# Antibody edits at the surface of a Lactobacillus DUF1659 protein

An arginine projects from a strand of the target, a DUF1659 domain-containing protein from Lactobacillus, with lysines nearby and a patch of phenylalanines and aliphatic side chains alongside. The binder is an antibody Fv, numbered sequentially along VH and VL. All structures and binding effects described here are computed, not measured in a laboratory.

Target sequence: MKTNLVEQSVKFGFSGAKYKDNLKERTFKNLKLDADAQKVAQVGRALSTLQKDDGLQSAMLIQHHELELDANE

Starting Fv: VH: EVQLLESGGGLVQPGGSLRLSCAASGFTFSSSDMGWVRQAPGKGLEWVSSILQILEITYYADSVKGRFTISRDNSKNTLYLQMNSLRAEDTAVYYCAKDFLSPGYYFIDYWGQGTLVTVSS VL: DIQMTQSPSSLSASVGDRVTITCRASQYIDDDLNWYQQKPGKAPKLLIYSADTLQSGVPSRFSGSGSGTDFTLTISSLQPEDFATYYCQQDYDPEWTFGQGTKVEIK

Predicted structure:
């Protein structure tokens, strides 16, 4: 059975004293399907350096795969 | 001081096109999430589109998908909204919006003065 | 998308009154709810973000509360400069939708 990646999102946990409990989780939907985990982690780290005392605590790549059901009778 | 200055509004016929510009200053433009919010005369606020710093991901309201394109030029500190196939219901004041710089927030901390787009025959 | 419903659509109040405006999300949005004030002919202004956090420079008579789906903006003692239209907005998911607004008018 073949699978096709049809959608992916990333959930970042950003750290920083400005956030309640020093953590803010955000999900970015409609991530390009050719963005792999390494590139996504790179971007999350870059985002976390935009302001003083921001950091990246976690990153989760969320993928939806469609199962290709065999249509041969 | 953060300043957002919209331009490019005007009168246009249905089916026409218009490009809005927002000149930005007083913050690190390339590091900011930016967007457009509109308000039809006598009506409430409607989010239109945003462009995020993360991989320049763009989002659009269903009412404008396929017709509007958000973009930015970091070398000019300018945000754009290309509006095609304009309809009467697109008549509104269009505000340039700047999100707060921290990546965990998407609230709008600064607004431009707005530019009026009128779509009428 | 997430629909935001404000109540009431308008209200009349006197200076010194306590004013309460509610906002309901069509689904769970945690505390990702912002409040804006708009005066006629002017751009909106942020009052509160993350449901209950006051933006810098906003008077302490404004407060926000709520989480999940039900949120409240309270003005503890209405001042003349508070007559405006107030909007909630979710920033949990795209489309980052606004409520329809609540107009606060002088009685």
């Amino acid at each position: 059975m073949k699978t096709n990646l049809v959608e992916q999102s990333v959930k970042f946990g950003f750290s920083g004293a400005k956030y309640k409990d020093n953590l803010k989780e955000r999900t970015f939907k409609n991530l390009k399907l050719d963005a792999d985990a390494q590139k996504v982690a790179q971007v999350g780290r870059a985002l976390s350096t935009l302001q003083k005392d921001d950091g990246l605590q976690s990153a989760m790549l969320i993928q939806h795969h469609e199962l290709e059901l065999d249509a041969n009778e | 001081e953060v300043q957002l200055l919209e331009s490019g509004g005007g009168l246009v016929q249905p089916g026409g096109s218009l490009r809005l510009s927002c000149a930005a200053s007083g913050f690190t433009f390339s590091s900011s999430d930016m967007g457009w919010v509109r308000q039809a005369p006598g009506k409430g606020l409607e989010w239109v589109s945003s462009i995020l710093q993360i991989l320049e991901i763009t989002y659009y309201a269903d009412s404008v998908k396929g017709r509007f394109t958000i973009s930015r030029d970091n070398s000019k500190n300018t945000l754009y909204l290309q509006m095609n196939s304009l309809r009467a219901e697109d008549t509104a004041v269009y505000y340039c919006a700047k999100d707060f710089l921290s990546p965990g927030y998407y609230f709008i901390d600064y607004w431009g003065q707005g530019t009026l787009v009128t779509v009428s025959s | 998308d997430i629909q935001m419903t404000q109540s009431p659509s308008s209200l009349s109040a006197s200076v010194g009154d306590r004013v309460t405006i509610t906002c309901r999300a069509s689904q769970y949005i945690d505390d990702d709810l912002n409040w804006y004030q708009q005066k006629p002919g002017k751009a909106p202004k942020l009052l509160i973000y993350s449901a209950d956090t006051l933006q810098s420079g906003v008077p302490s008579r404004f407060s926000g509360s709520g989480s999940g789906t039900d949120f409240t903006l309270t003005i503890s003692s209405l001042q003349p400069e508070d007559f405006a239209t107030y909007y909630c907005q979710q920033d949990y998911d795209p489309e980052w939708t606004f409520g329809q607004g609540t107009k606060v008018e002088i009685k």

Initially, CDR-H2 covers the hydrophobic patch, CDR-H3 reaches toward target Y19 and Q51, and VL aspartates face target K20, K24, R26 and K29. Each candidate is compared with the reference, the best design up to that point.

## The hydrophobic patch and the polar rim

The first candidate carries VH L55->M, replacing a CDR-H2 leucine that rests against target L31, K39 and V43. The edit is predicted to be tolerated, with no clear change, and the reference stands. Methionine keeps those neighbours and also reaches target A35, suggesting that either nonpolar side chain can serve here.

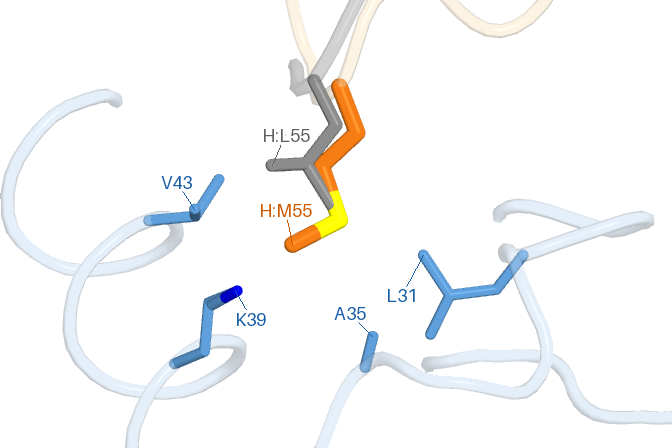
VH L55->M beside target L31, A35, K39 and V43, with the old side chain gray, the new one orange and target residues blue. The close-ups each come from a single predicted structure, whose polar contacts are dashed; the text counts only contacts that most of the models share.

VL S50->Q alters a CDR-L2 serine that forms a backbone hydrogen bond with target K20. The predicted effect is neutral, and the edit is not retained. Glutamine makes the same bond, probably because a main-chain interaction depends little on the side chain.

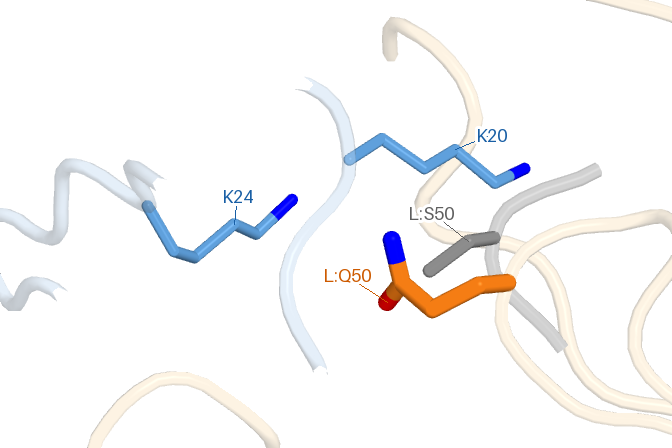
VL S50->Q with target K20 and K24.

In CDR-H3, VH S102->G removes a hydroxyl that hydrogen-bonds to target K18 and D54. This too is predicted to be tolerated, leaving the reference unchanged. Glycine only grazes target Q51, while VH L101 gains contact with target L50 and VH I54 leaves target F12 and F28. The serine's bonds may be worth little when water can replace them.

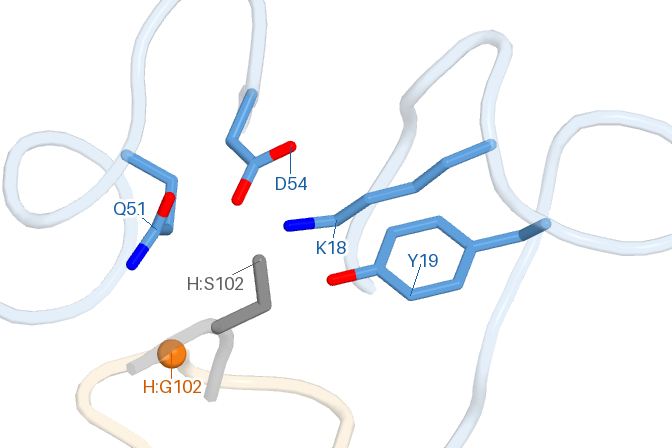
VH S102->G with target K18, Y19, Q51 and D54.

## CDR-L3 and CDR-H3 around the arginine

VL D91->A replaces a CDR-L3 aspartate that holds target R26 through a salt bridge and a backbone hydrogen bond. The edit is predicted to be strongly advantageous, and this candidate becomes the reference. Alanine has no persistent contact of its own, but the interface shifts: VH L55 meets target F28, VH E56 pairs with target K32, and VH P103 touches target D54. VH I54 leaves target F12 and F28, and VH G104 loses its bond to R26. Since VL D32 already pairs with that arginine, the extra carboxylate may have cost more to shield from water than it returned.

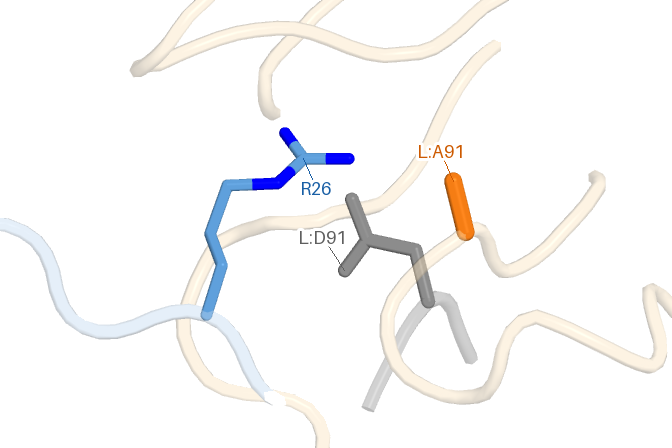
VL D91->A with target R26.

VH P103->L changes the CDR-H3 proline lying against target F14, L47 and D54. The prediction is severely damaging, so proline stays. Leucine contacts target Y19, Q51 and D54, with a backbone hydrogen bond to Y19, but abandons F14 and L47. The VH E56 salt bridge to target K32 also breaks. Proline's rigid ring likely shapes the loop to fit the hydrophobic surface.

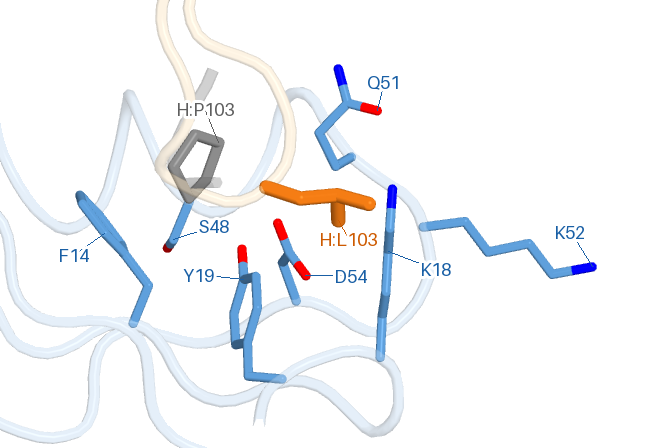
VH P103->L with target F14, Y19, Q51, D54 and their neighbours.

VL E95->R reverses the charge of a CDR-L3 residue with no lasting target contact in the reference. It is predicted to be strongly damaging and is discarded. Arginine finds no partner either, and although VH G104 regains its bond to target R26, VH E56 loses target K32. Repulsion from nearby target K29 is plausible, but direct contacts do not explain the result.

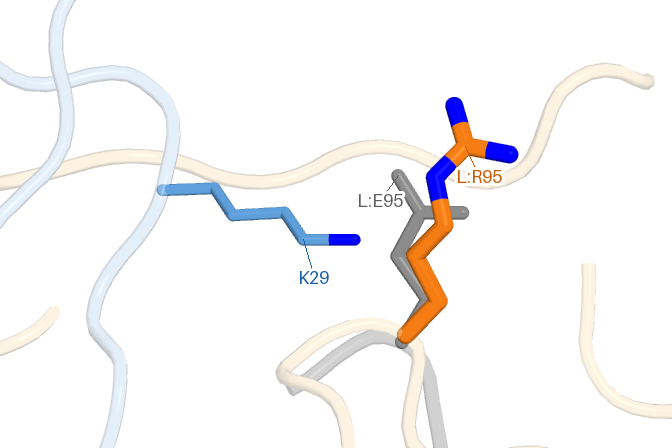
VL E95->R near target K29.

## CDR-H2 along the target loop

VH Y59->V shortens a tyrosine that lies along target K29 and N30 and hydrogen-bonds to the K29 backbone. A large, damaging effect is predicted, and tyrosine is kept. The candidate's position on the target is too uncertain for its contacts to be read. Valine presumably lacks the reach and hydrogen-bonding group needed here.

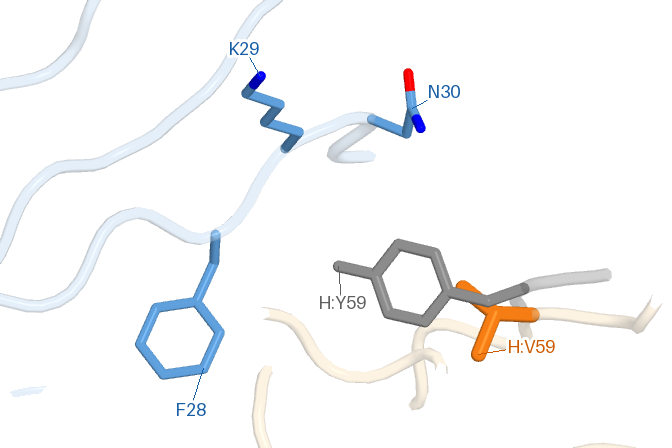
VH Y59->V with target F28, K29 and N30.

VH I57->E puts a charge in place of an isoleucine touching target N30 and L31. This is predicted to be highly damaging, and the reference holds. Glutamate still touches L31 and gains both a salt bridge to target K32 and a hydrogen bond to its backbone. However, VH E56 loses that lysine, and VH L55 leaves target F28 and V43 as VH I54 returns to F12 and F28. The new charge appears to compete for an existing partner while disturbing the nonpolar fit.

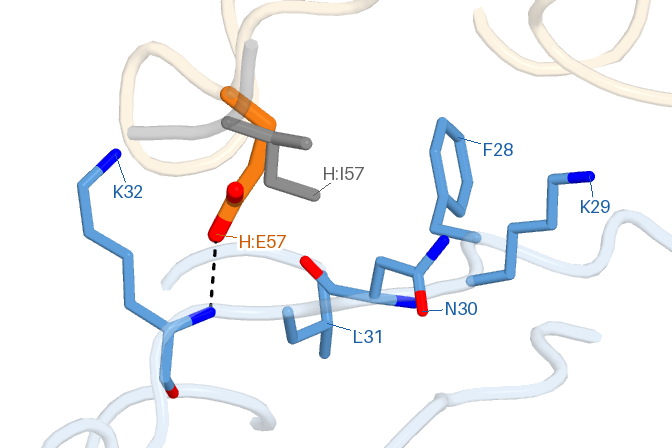
VH I57->E with target F28, K29, N30, L31 and K32.

VH Y59->D tests a short acid in place of the tyrosine contacting target K29 and N30. The edit is predicted to be damaging and is dropped. Aspartate hydrogen-bonds to N30 but loses K29 entirely, which suggests that a small polar group cannot substitute for the ring and its hydroxyl.

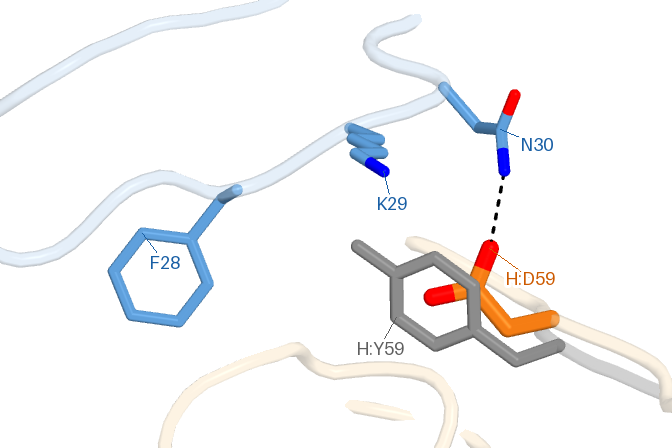
VH Y59->D with target F28, K29 and N30.

## The acidic residues of CDR-L3

VL E95->D shortens the glutamate, which has no regular partner in the reference, while preserving its charge. The predicted effect is damaging, so glutamate remains. Aspartate makes no lasting contact; elsewhere, VL A91 gains a backbone bond to target R26 and VH P103 loses target D54. These shifts offer no clear explanation, though the arginine and aspartate results together suggest that both charge and length matter.

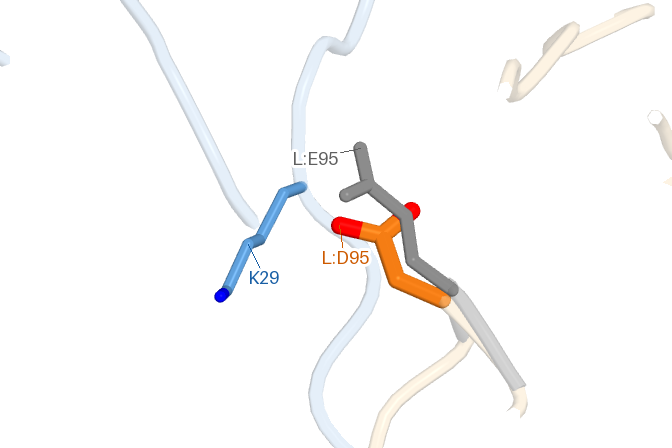
VL E95->D near target K29.

VL D93->W exchanges an aspartate salt-bridged to target K29 for a bulky aromatic residue. It is predicted to be severely damaging and is not carried forward. Tryptophan leans against target T27 and the salt bridge disappears, as do the contacts of VH L55 with target F28 and VH E56 with target K32. Lost charge pairing and added bulk may both contribute.

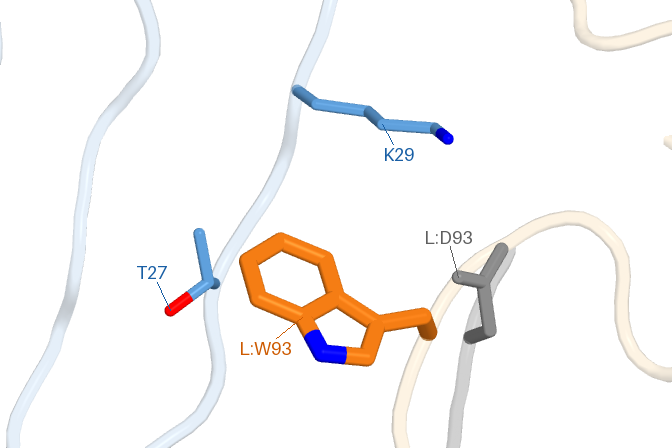
VL D93->W with target T27 and K29.

## The tip of CDR-H3

VH G104->S adds a side chain to a glycine that makes a backbone hydrogen bond with target Y19. The edit is predicted to be advantageous and joins VL D91->A in the reference. Serine hydrogen-bonds to target Y19 and Q51 and makes backbone bonds with R26 and Q51. VH S102 gains target L50 and VL A91 bonds to target R26, while VH P103 leaves target D54. A small hydroxyl seems well suited to linking the polar groups around this loop.

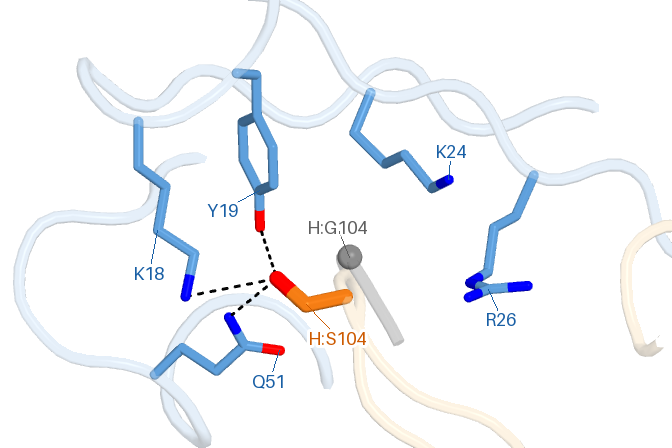
VH G104->S with target K18, Y19, K24, R26 and Q51.

VH S102->G is tested in this new setting, where the serine touches target L50, hydrogen-bonds to Q51 and makes a backbone bond with R26. Again it is predicted to be tolerated, without gain, and serine stays. Glycine retains the R26 bond, while VH S104 loses its bonds to target Y19 and R26 but still touches Y19. The side chain at VH 102 appears dispensable in both settings.

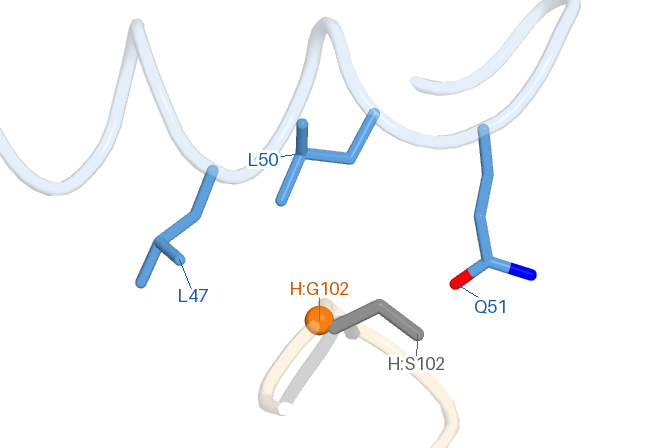
VH S102->G with target L47, L50 and Q51.

## CDR-H2 from the loop to the helix

VH E56->L replaces a glutamate that now forms salt bridges with target K32 and K39. A damaging effect is predicted, and the reference is unchanged. Leucine merely brushes K32, and probably offers these lysines little to compensate for the missing charge.

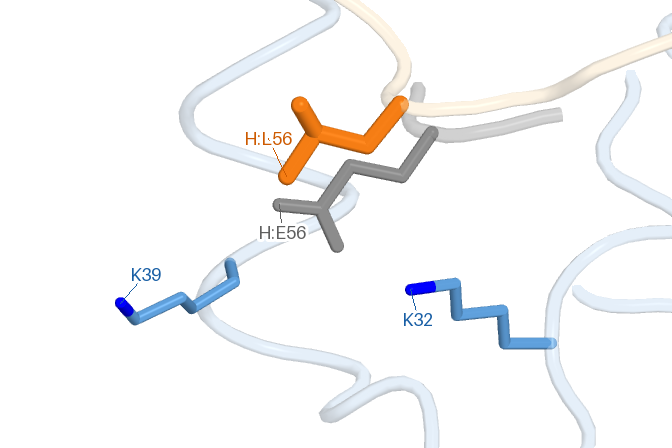
VH E56->L with target K32 and K39.

VH Y59->E places a longer acid where tyrosine lies against target K29 and N30 and bonds to the K29 backbone. This edit is predicted to be damaging and is set aside. Glutamate preserves the backbone bond and K29 contact and hydrogen-bonds to N30, while VL P94 also meets K29. Hydrogen bonding alone therefore seems insufficient, and tyrosine's flat, uncharged ring likely matters too.

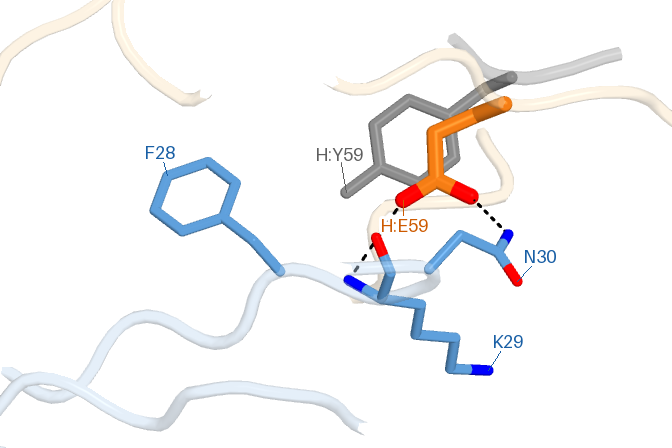
VH Y59->E with target F28, K29 and N30.

VH Y59->W substitutes a larger ring for the same tyrosine beside target K29 and N30. It is predicted to be strongly damaging, so tyrosine remains. Tryptophan contacts target F28 and N30 but loses K29. VH L55 leaves target F12 and F28, and VH E56 separates from target K32. Taken together, the variants suggest that this position needs both tyrosine's ring size and its hydroxyl.

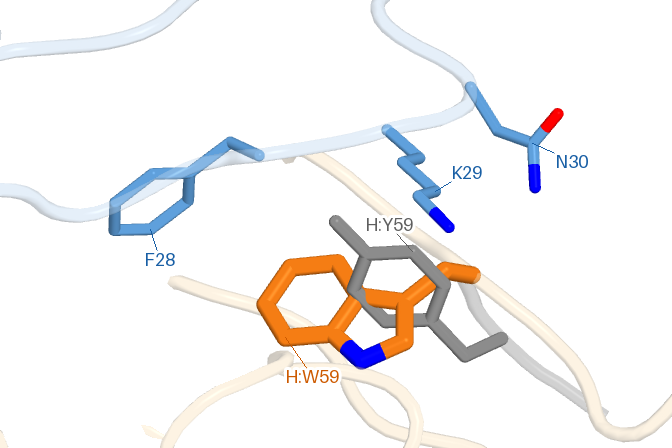
VH Y59->W with target F28, K29 and N30.

VH I54->M changes an isoleucine resting on the target helix at V43 and L47. The edit is predicted to be advantageous, and the candidate becomes the reference. Methionine retains only the V43 contact, so added contacts do not account for the gain. Its unbranched, flexible chain may simply sit more easily against the helix.

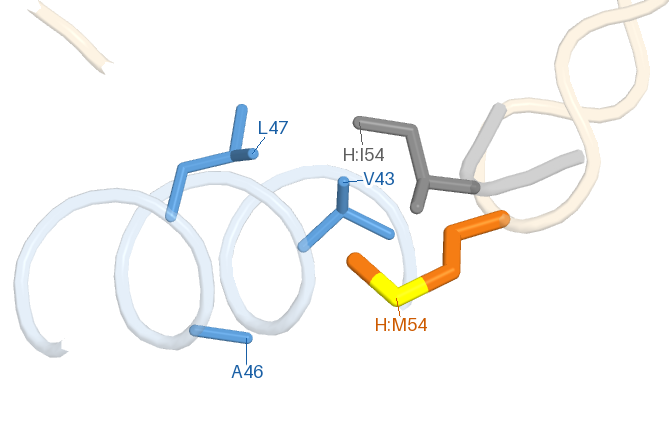
VH I54->M with target V43, A46 and L47.

## The resulting interface

The best design combines VH I54->M/G104->S with VL D91->A. It is predicted to be strongly advantageous relative to the starting Fv, and its interface is modelled with confidence.

Final Fv: VH: EVQLLESGGGLVQPGGSLRLSCAASGFTFSSSDMGWVRQAPGKGLEWVSSILQMLEITYYADSVKGRFTISRDNSKNTLYLQMNSLRAEDTAVYYCAKDFLSPSYYFIDYWGQGTLVTVSS VL: DIQMTQSPSSLSASVGDRVTITCRASQYIDDDLNWYQQKPGKAPKLLIYSADTLQSGVPSRFSGSGSGTDFTLTISSLQPEDFATYYCQQAYDPEWTFGQGTKVEIK

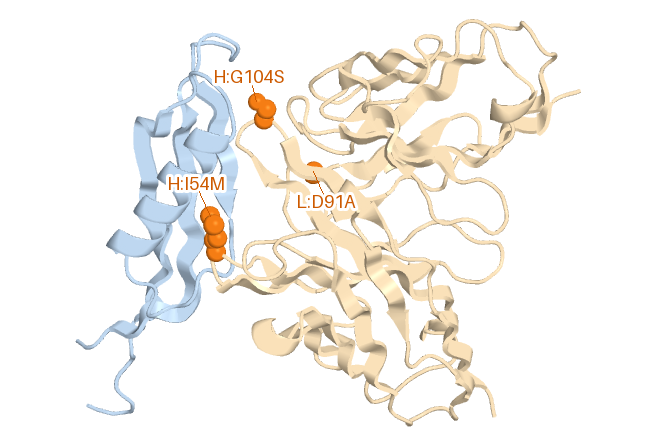
The whole final complex, with the target pale blue, the binder pale orange and side chains that differ from the start as orange spheres.

The predictions favor nonpolar cover for target F12, F14, F28, V43 and L47, supplied by VH L52, M54, L55, L101 and P103. Proline is preferred to leucine at VH 103, and methionine to isoleucine at VH 54. Along target K29 to L31, they favor isoleucine over an acid at VH 57, and tyrosine over every alternative tested at VH 59. A small hydroxyl at VH 104 suits target Y19 and Q51, whereas VH 55, VH 102 and VL 50 allow some variation.

Acidic residues are favored where they complement the basic rim. In the final model, VL D30, D31 and D32 pair with target K24, VL D32 with R26, VL D93 and E95 with K29, and VH E56 with K32. The predictions argue against hydrophobic replacements at VH 56 or VL 93, and against shortening or reversing the charge of VL E95. They also argue against adding acids wherever a salt bridge is possible: beside target R26, a small neutral residue at VL 91 is favored over aspartate.